Mutating a minibinder against a bacterial phosphatase-domain protein

Our target is a bacterial tyrosine-specific protein phosphatase domain-containing protein: MERPIQNCYWVEPGKLLAGEYPREPDHAPSLTKLRALRDAGVSAFIDLTEAVEAQAWGWVKPYDDMIDGASHERFPIADMGIPDSSALTTAALDAIDRHIEEGRTVYVHCFGGVGRTGVIVGCWLVRHGRTGDEALERLDELWQDCPKSSRHPRSPQMPEQMDYIRNWPNPTPKGSAQPTT

Our starting design is a 67-residue minibinder: MRNIDLVMELAKMSPEELREFIEEMGSEEALKILEEVLEAMERGDERERLEFIRDIAAVILERERRR

Co-folded model of the target and the binder:
């Protein structure tokens, strides 16, 4: 499946796309990039950046006003870090799966699309049937399809991020409502 | 110190300051990444420059966490 923007990759074609922050330093290129994502069917944005990053760069700021009709939800993870709690990770994965079940295409991102995005994609792969090691191997395959991998050969970036995926609980796959009695 | 504060500090360094910092740290990996920073600066590619600066920060953070 074609990439709608340069530095992204399909985790699950038509359902889950992962990549870098969908803005650029200038407004017009930001609009072009966000429109490309929307035209590809993305209607749910999962943002892993912290709000403080906008203070650092100015252009890592909310883009809600540029994605008319799409949802934006933030699940902040410290840059080069891991989620502060398993509850944060679970909430992000639940949001992704809920949107997919509703027939939406989801874009999950951080700043570079390498580290924190890799953590959430890896944990999503574990949730959907893989062991931690299988998820890391699959994530590596997917990452190599992203052009950014030529300069950033690994996703995620940090050993503790890889360990986070490796140790993420390998539960019953969360693709649908669980049976209830 | 927040990880983003480290990135901001590195991003403010001149190429000479950054090289001296990395050489004092003794990291061959960070020196290789510095080459990418310099190339991005030559192209005027601010996004790439900042991404490689974040990679240097990642090397620093990993060394600190091993302690």
């Amino acid at each position: 499946m074609e990439r709608p923007i340069q530095n992204c990759y399909w985790v699950e074609p038509g359902k889950l796309l992962a990549g870098e922050y969908p803005r650029e330093p200038d407004h017009a290129p930001s609009l072009t990039k966000l429109r490309a994502l929307r035209d590809a069917g993305v209607s749910a944005f999962i943002d892993l950046t912290e709000a403080v990053e906008a203070q650092a760069w100015g252009w890592v700021k909310p883009y809600d006003d540029m994605i008319d009709g799409a949802s934006h939800e933030r699940f902040p993870i410290a840059d080069m870090g891991i989620p502060d709690s398993s509850a944060l990770t679970t909430a992000a994965l639940d949001a992704i799966d809920r949107h997919i079940e509703e027939g939406r295409t989801v874009y999950v991102h951080c700043f570079g699309g390498v580290g924190r995005t890799g953590v959430i994609v890896g944990c999503w792969l574990v949730r959907h049937g893989r062991t931690g090691d299988e998820a890391l191997e699959r994530l590596d395959e997917l990452w190599q399809d992203c052009p950014k991998s030529s300069r950033h050969p690994r996703s995620p970036q940090m050993p503790e991020q890889m360990d986070y995926i490796r140790n993420w609980p390998n539960p019953t796959p969360k693709g649908s409502a669980q049976p209830t009695t | 110190m927040r990880n983003i504060d480290l990135v901001m500090e590195l991003a403010k360094m001149s190429p000479e300051e950054l090289r001296e910092f990395i050489e004092e740290m003794g990291s061959e990996e960070a020196l290789k990444i510095l080459e990418e920073v310099l190339e991005a600066m030559e192209r005027g590619d601010e996004r790439e420059r900042l991404e490689f600066i974040r990679d240097i920060a990642a090397v620093i953070l990993e060394r600190e966490r091993r302690r």

Let's look at the site. The target offers nonpolar surface at Trp57, Trp59, Met80, Phe111 and Met158, acidic groups at Glu20, Glu24 and Asp79, and a polar patch at Arg151 and His152. The binder meets it mainly through helices 1 and 4. None of these binders has been made or tested, so every structure and outcome is computed.

1. We begin with p.Arg43Tyr + p.Arg47Lys + p.Phe52Glu, and predicted binding worsens sharply. Originally, binder Arg47 pairs with target Glu20 and Glu24, while binder Phe52 rests against target Arg151 and His152. The variant cannot be placed reliably, so we cannot tell which mutation does the damage.

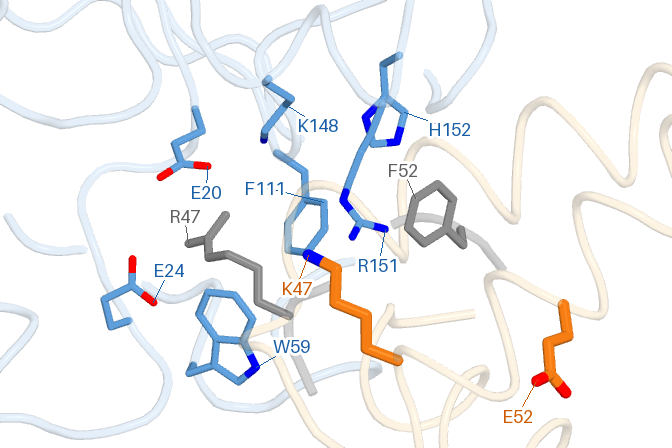
Here p.Arg47Lys + p.Phe52Glu is overlaid on the earlier pose, with old side chains gray, new ones orange, and target residues, including Glu20 and Arg151, blue. Dashes in these pictures mark polar contacts in a single prediction; a bond that most other predictions lack is treated as absent in the text.

2. Our model suggests that p.Arg2Val + p.Glu48Tyr + p.Arg54His greatly hinders recognition. Binder Arg2 and Glu48 only graze the target, whereas Arg54 forms salt bridges to target Glu53 and Asp79. With no trustworthy pose for the variant, the cause stays open.

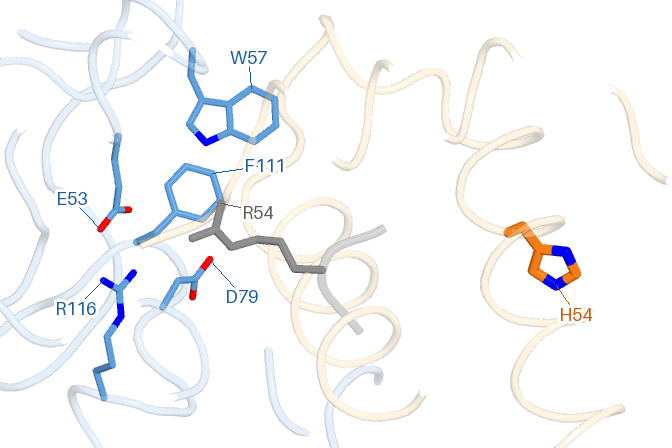
The earlier pose carries p.Arg54His near target Glu53 and Asp79.

3. The model says p.Phe52His + p.Ala58Tyr weakens the interface. Binder Ala58 lies against target Met80 and Met158, where a tyrosine ring may be too bulky, though the new pose is uncertain. The starting design remains the running best.

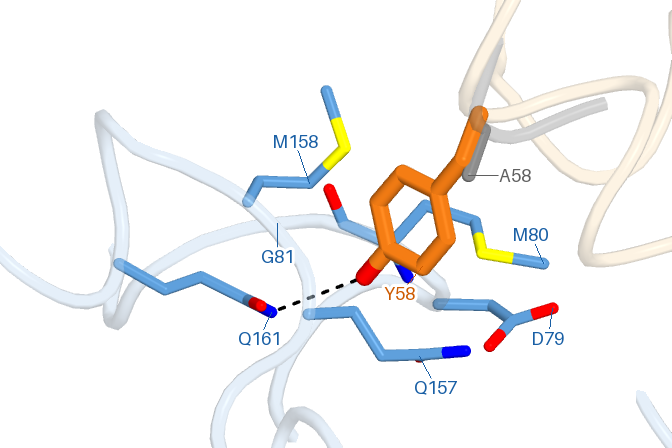
We see p.Ala58Tyr beside target Met80 and Met158.

4. If the binder receives p.Glu51Gln + p.Ala58Gly, it is predicted to bind more strongly. Binder Glu51 pairs with target Lys148 but sits near acidic Glu20. Neutral Gln51 gives up that bridge, plausibly relieves the repulsion, and settles against target His152. Binder Gly58 only brushes the two target methionines. We carry both mutations forward.

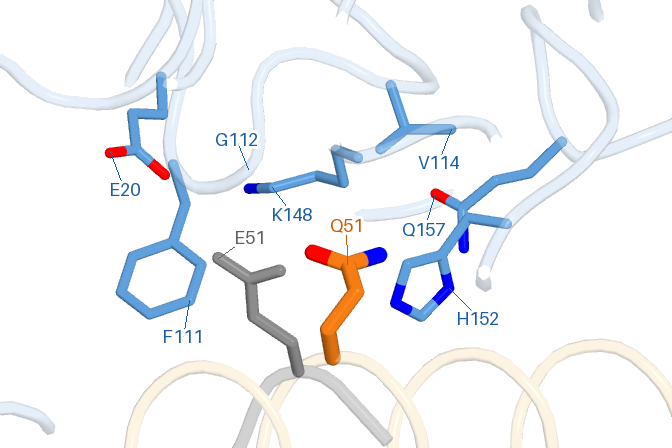
Target Glu20, Lys148 and His152 surround p.Glu51Gln.

5. According to the structural model, p.Glu36Phe + p.Glu39Asp + p.Glu62Arg decreases binding. On helix 3, the binder loses the salt bridge from Glu36 to target Arg151, and the phenylalanine finds no lasting partner. Yet binder Asp39 and Glu48 now pair with that arginine, and Arg62 reaches target Met158, so the contacts do not clearly explain the decline.

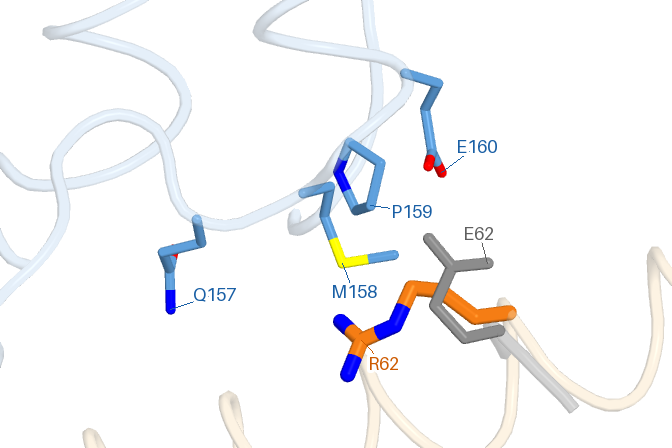
This view shows p.Glu62Arg with target Met158 and Pro159.

6. As for p.Gln51Arg + p.Arg54Tyr, the binder ends up with far worse predicted binding. Tyrosine cannot reproduce the salt bridge from binder Arg54 to target Asp79, and arginine at 51 brings length and charge beside target His152. Either could matter, but no dependable pose emerges.

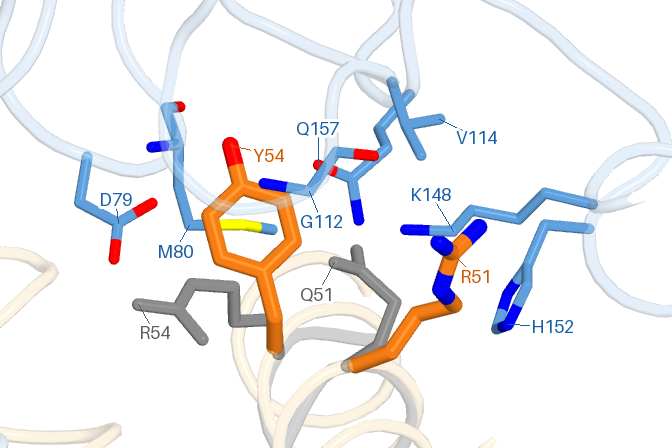
Overlaid on the earlier pose, p.Gln51Arg + p.Arg54Tyr appears with target Asp79 and His152.

7. Next comes p.Glu48Arg + p.Asp55Tyr, and computed binding falls steeply. In the running best, both binder acids hydrogen-bond to target His152, and Asp55 also bonds to target Gln157. Larger side chains may disrupt this network, although the variant's placement is unresolved.

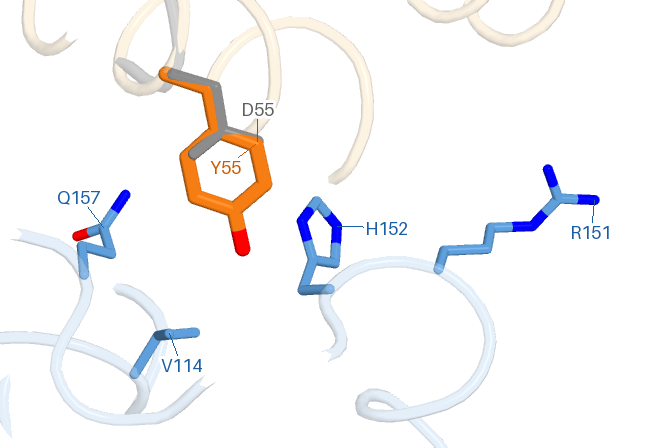
The earlier pose carries p.Asp55Tyr near target His152 and Gln157.

8. Our model suggests that p.Ala11Met + p.Arg43Trp severely hinders recognition. Binder Ala11, on helix 1, touches target Trp57, while binder Arg43 lies near the similarly charged target Arg151. Any relief of repulsion seems outweighed, perhaps by added bulk, but we have no reliable structure to check.

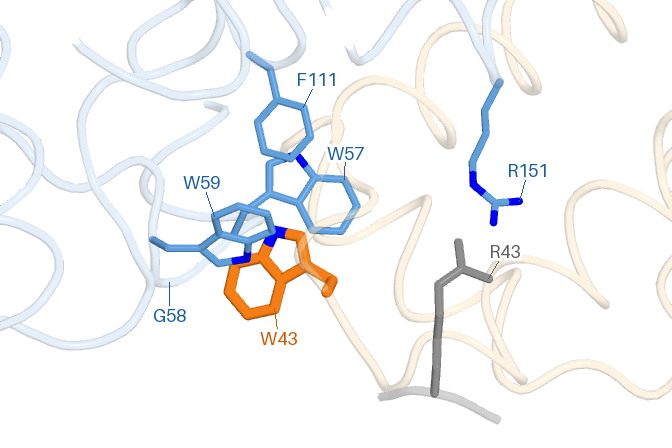
We overlay p.Arg43Trp on the earlier pose, with target Trp59 and Arg151.

9. The model says p.Arg47Lys + p.Glu62Ile strengthens the interface. Binder Lys47 keeps the salt bridges to target Glu20 and Glu24 and adds contact with Pro25. Binder Ile62 covers target Met158 as well as Pro159, a reasonable setting for a nonpolar side chain. We cannot divide the credit, and both join the running best.

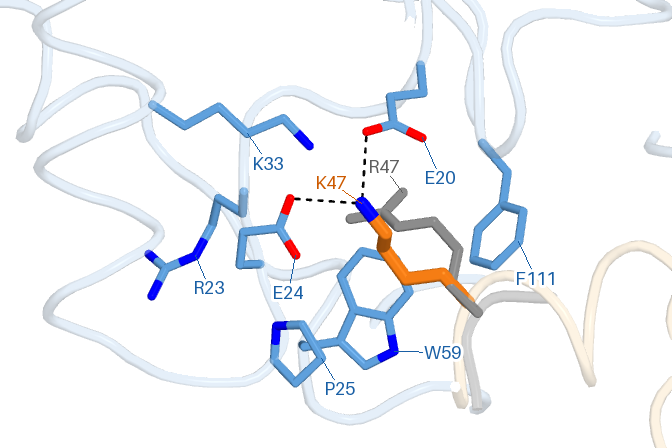
Target Glu20, Glu24 and Pro25 surround p.Arg47Lys.

10. If we apply p.Pro15Ala + p.Phe52Arg, the binder is expected to bind much less strongly. Binder position 15 makes no persistent target contact either way. Binder Arg52 hydrogen-bonds to target His152 but brings positive charge near Arg151, while binder Glu48 and Gln51 lose their contacts with that histidine. This rearrangement may be costly in the present design.

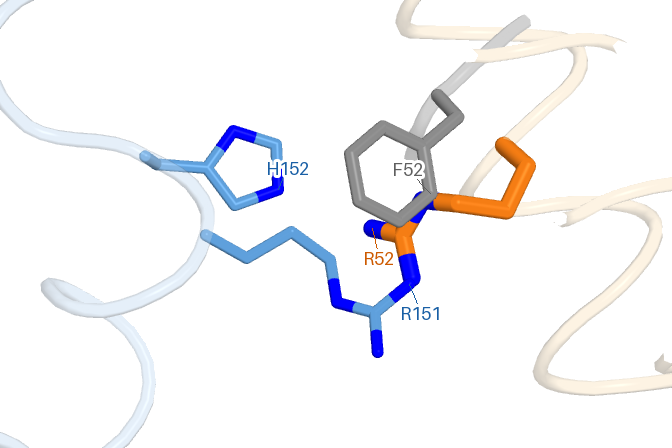
We see p.Phe52Arg beside target Arg151 and His152.

11. According to the structural model, p.Met8Ile + p.Phe52Arg greatly decreases binding. Binder Ile8 preserves the contacts with target Ala56 and Trp57. Binder Arg52 again approaches target Arg151, and the hydrogen bond from binder Glu48 to target His152 again disappears. That casts suspicion on the arginine in this background, without isolating it.

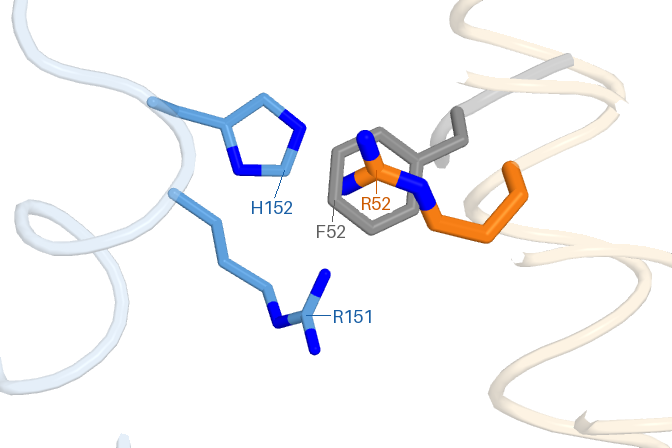
This variant's p.Phe52Arg appears with target Arg151 and His152.

12. As for p.Glu46Lys + p.Leu50Ala + p.Arg54His, the binder ends up binding better in the model. Binder Lys46 meets target Pro25, and little Ala50 nestles among target Trp57, Trp59 and Phe111. Binder His54 trades the salt bridge to target Asp79 for a hydrogen bond and removes a like charge near target Arg116. Smaller side chains may let helix 4 sit more comfortably. All three are kept, including the histidine that belongs to a losing combination in round 2.

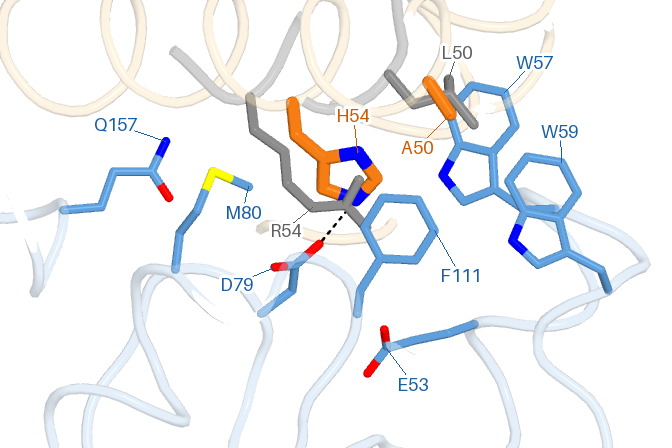
Target Trp57, Asp79 and Phe111 frame p.Leu50Ala + p.Arg54His.

13. Now we consider p.His54Val + p.Asp55Glu + p.Ala57Trp: predicted binding worsens greatly. Valine cannot supply the side-chain hydrogen bond to target Asp79, glutamate lengthens the acid serving target His152 and Gln157, and tryptophan may crowd target Met80. These remain possibilities, since no convincing complex forms in the model.

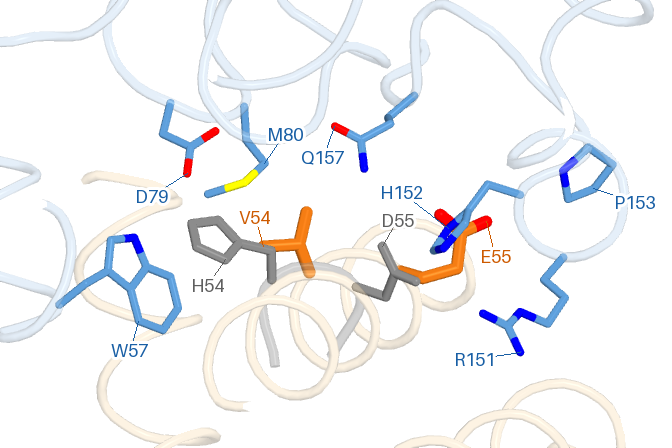
This view shows p.His54Val + p.Asp55Glu with target Asp79, His152 and Gln157.

14. Our model suggests that p.Glu36Leu + p.Ala50Lys strongly hinders recognition. Leucine removes an acidic partner of target Arg151, and lysine puts a long, charged chain where alanine fits among three target aromatic residues. Both are plausible costs, though the binding geometry is uncertain.

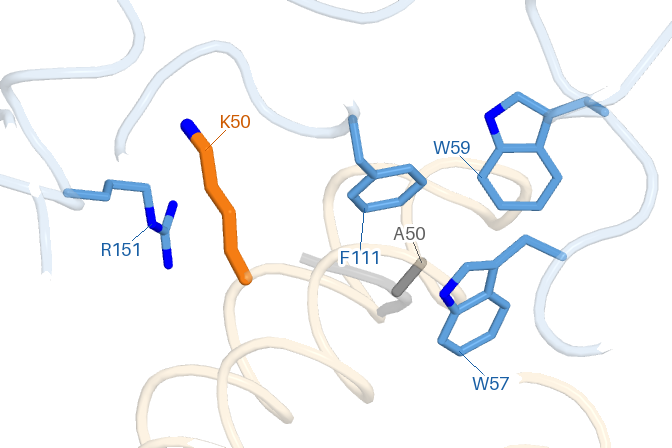
The earlier pose carries p.Ala50Lys near target Trp57, Trp59 and Phe111.

15. The model says p.Met8Ile + p.Phe52Arg + p.Ile62Arg strengthens the interface. Local contacts hardly explain it: binder Ile8 still touches target Gln55 and Ala56, binder Arg52 leans on target Arg151 despite their shared charge, and binder Arg62 retains only target Met158. Elsewhere, binder Lys46 gains a salt bridge to target Asp26, and binder Gln51 a hydrogen bond to target Glu20. Two of these mutations fare badly in round 11, so context appears to matter. All three enter the running best.

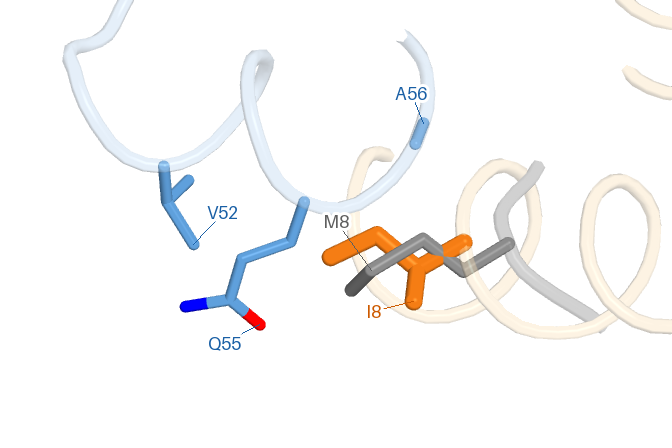
We see p.Met8Ile beside target Val52, Gln55 and Ala56.

16. If the binder takes p.His54Trp + p.Ala57Leu + p.Leu61Ile, it is predicted to bind far less strongly. All three positions face target Met80, and binder His54 also hydrogen-bonds to target Asp79. Extra bulk and altered branching may spoil that fit, but the variant has no well-defined pose.

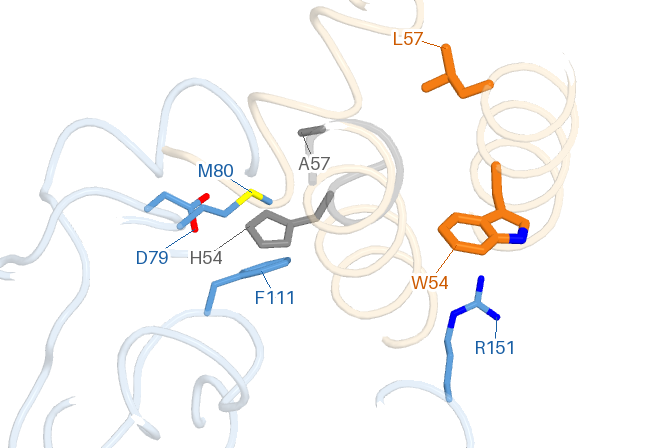
Overlaid on the earlier pose, p.His54Trp + p.Ala57Leu appears with target Asp79 and Met80.

17. According to the structural model, p.Ala50Val + p.Gln51Trp + p.Gly58Trp sharply decreases binding. The larger side chains touch more of the target, including Trp59, Phe111 and Gln157. However, target Glu20 loses both its hydrogen bond from binder Gln51 and its salt bridge from binder Lys47. Added surface apparently fails to compensate for those polar partners.

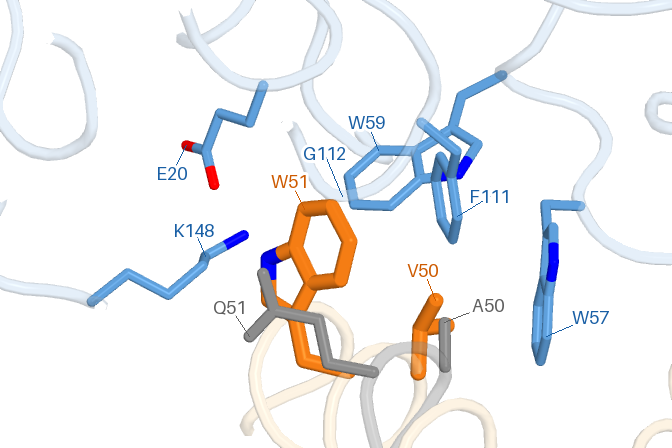
Target Glu20, Trp59 and Phe111 frame p.Ala50Val + p.Gln51Trp.

18. As for p.Ala11Tyr + p.Lys47Phe + p.Ala50Tyr, modelled binding ends up far worse. Phenylalanine cannot form the salt bridges to target Glu20 and Glu24, and both tyrosines replace small side chains against target Trp57. Lost charge pairing and crowding are reasonable guesses, with no secure pose to confirm them.

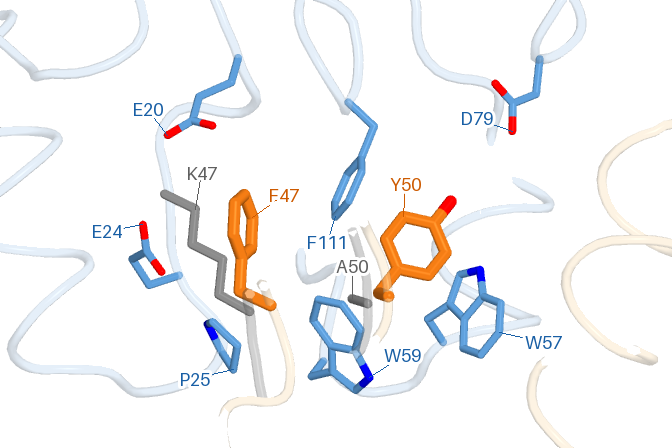
We overlay p.Lys47Phe + p.Ala50Tyr on the earlier pose, with target Glu20, Glu24 and Trp57.

The overall best comes from round 15 and builds on rounds 4, 9 and 12. Its interface is confidently modelled, and its predicted binding is far better than the starting design's.

Here is its sequence: MRNIDLVIELAKMSPEELREFIEEMGSEEALKILEEVLEAMERGDKKERAQRIHDIAGVILRRERRR

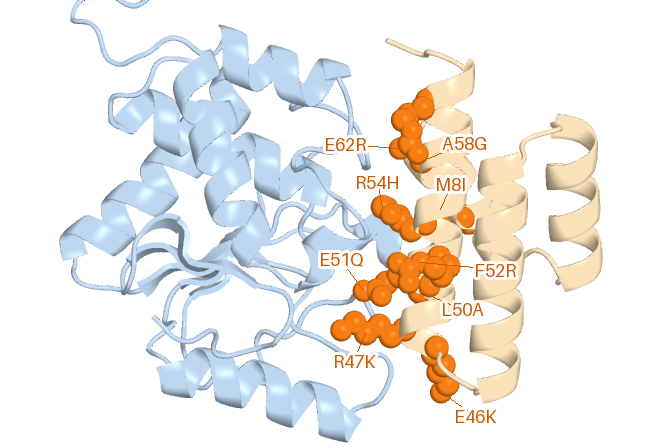
The final complex shows the target in pale blue and the binder in pale orange, with side chains changed from the start as orange spheres.

So what does this target want? Along binder helix 4, the predictions favor lysines at 46 and 47 facing target Asp26, Glu20 and Glu24, and hydrogen-bonding Gln51 and His54 facing target Glu20 and Asp79. They favor keeping acids at binder positions 36 and 55 for the target's Arg151 and His152 patch. Nonpolar binder residues complete the fit: Val7, Ala11, Ala50 and Ile53 around target Trp57, Ile4 and Ile8 along the adjoining target helix, and Leu61 on target Met80.

The predictions disfavor combinations that put bulky side chains at binder positions 11, 50, 57 or 58, or exchange polar partners for aromatic rings. Arginines at binder positions 52 and 62 appear in both gains and losses, so judge them together with the rest of the interface.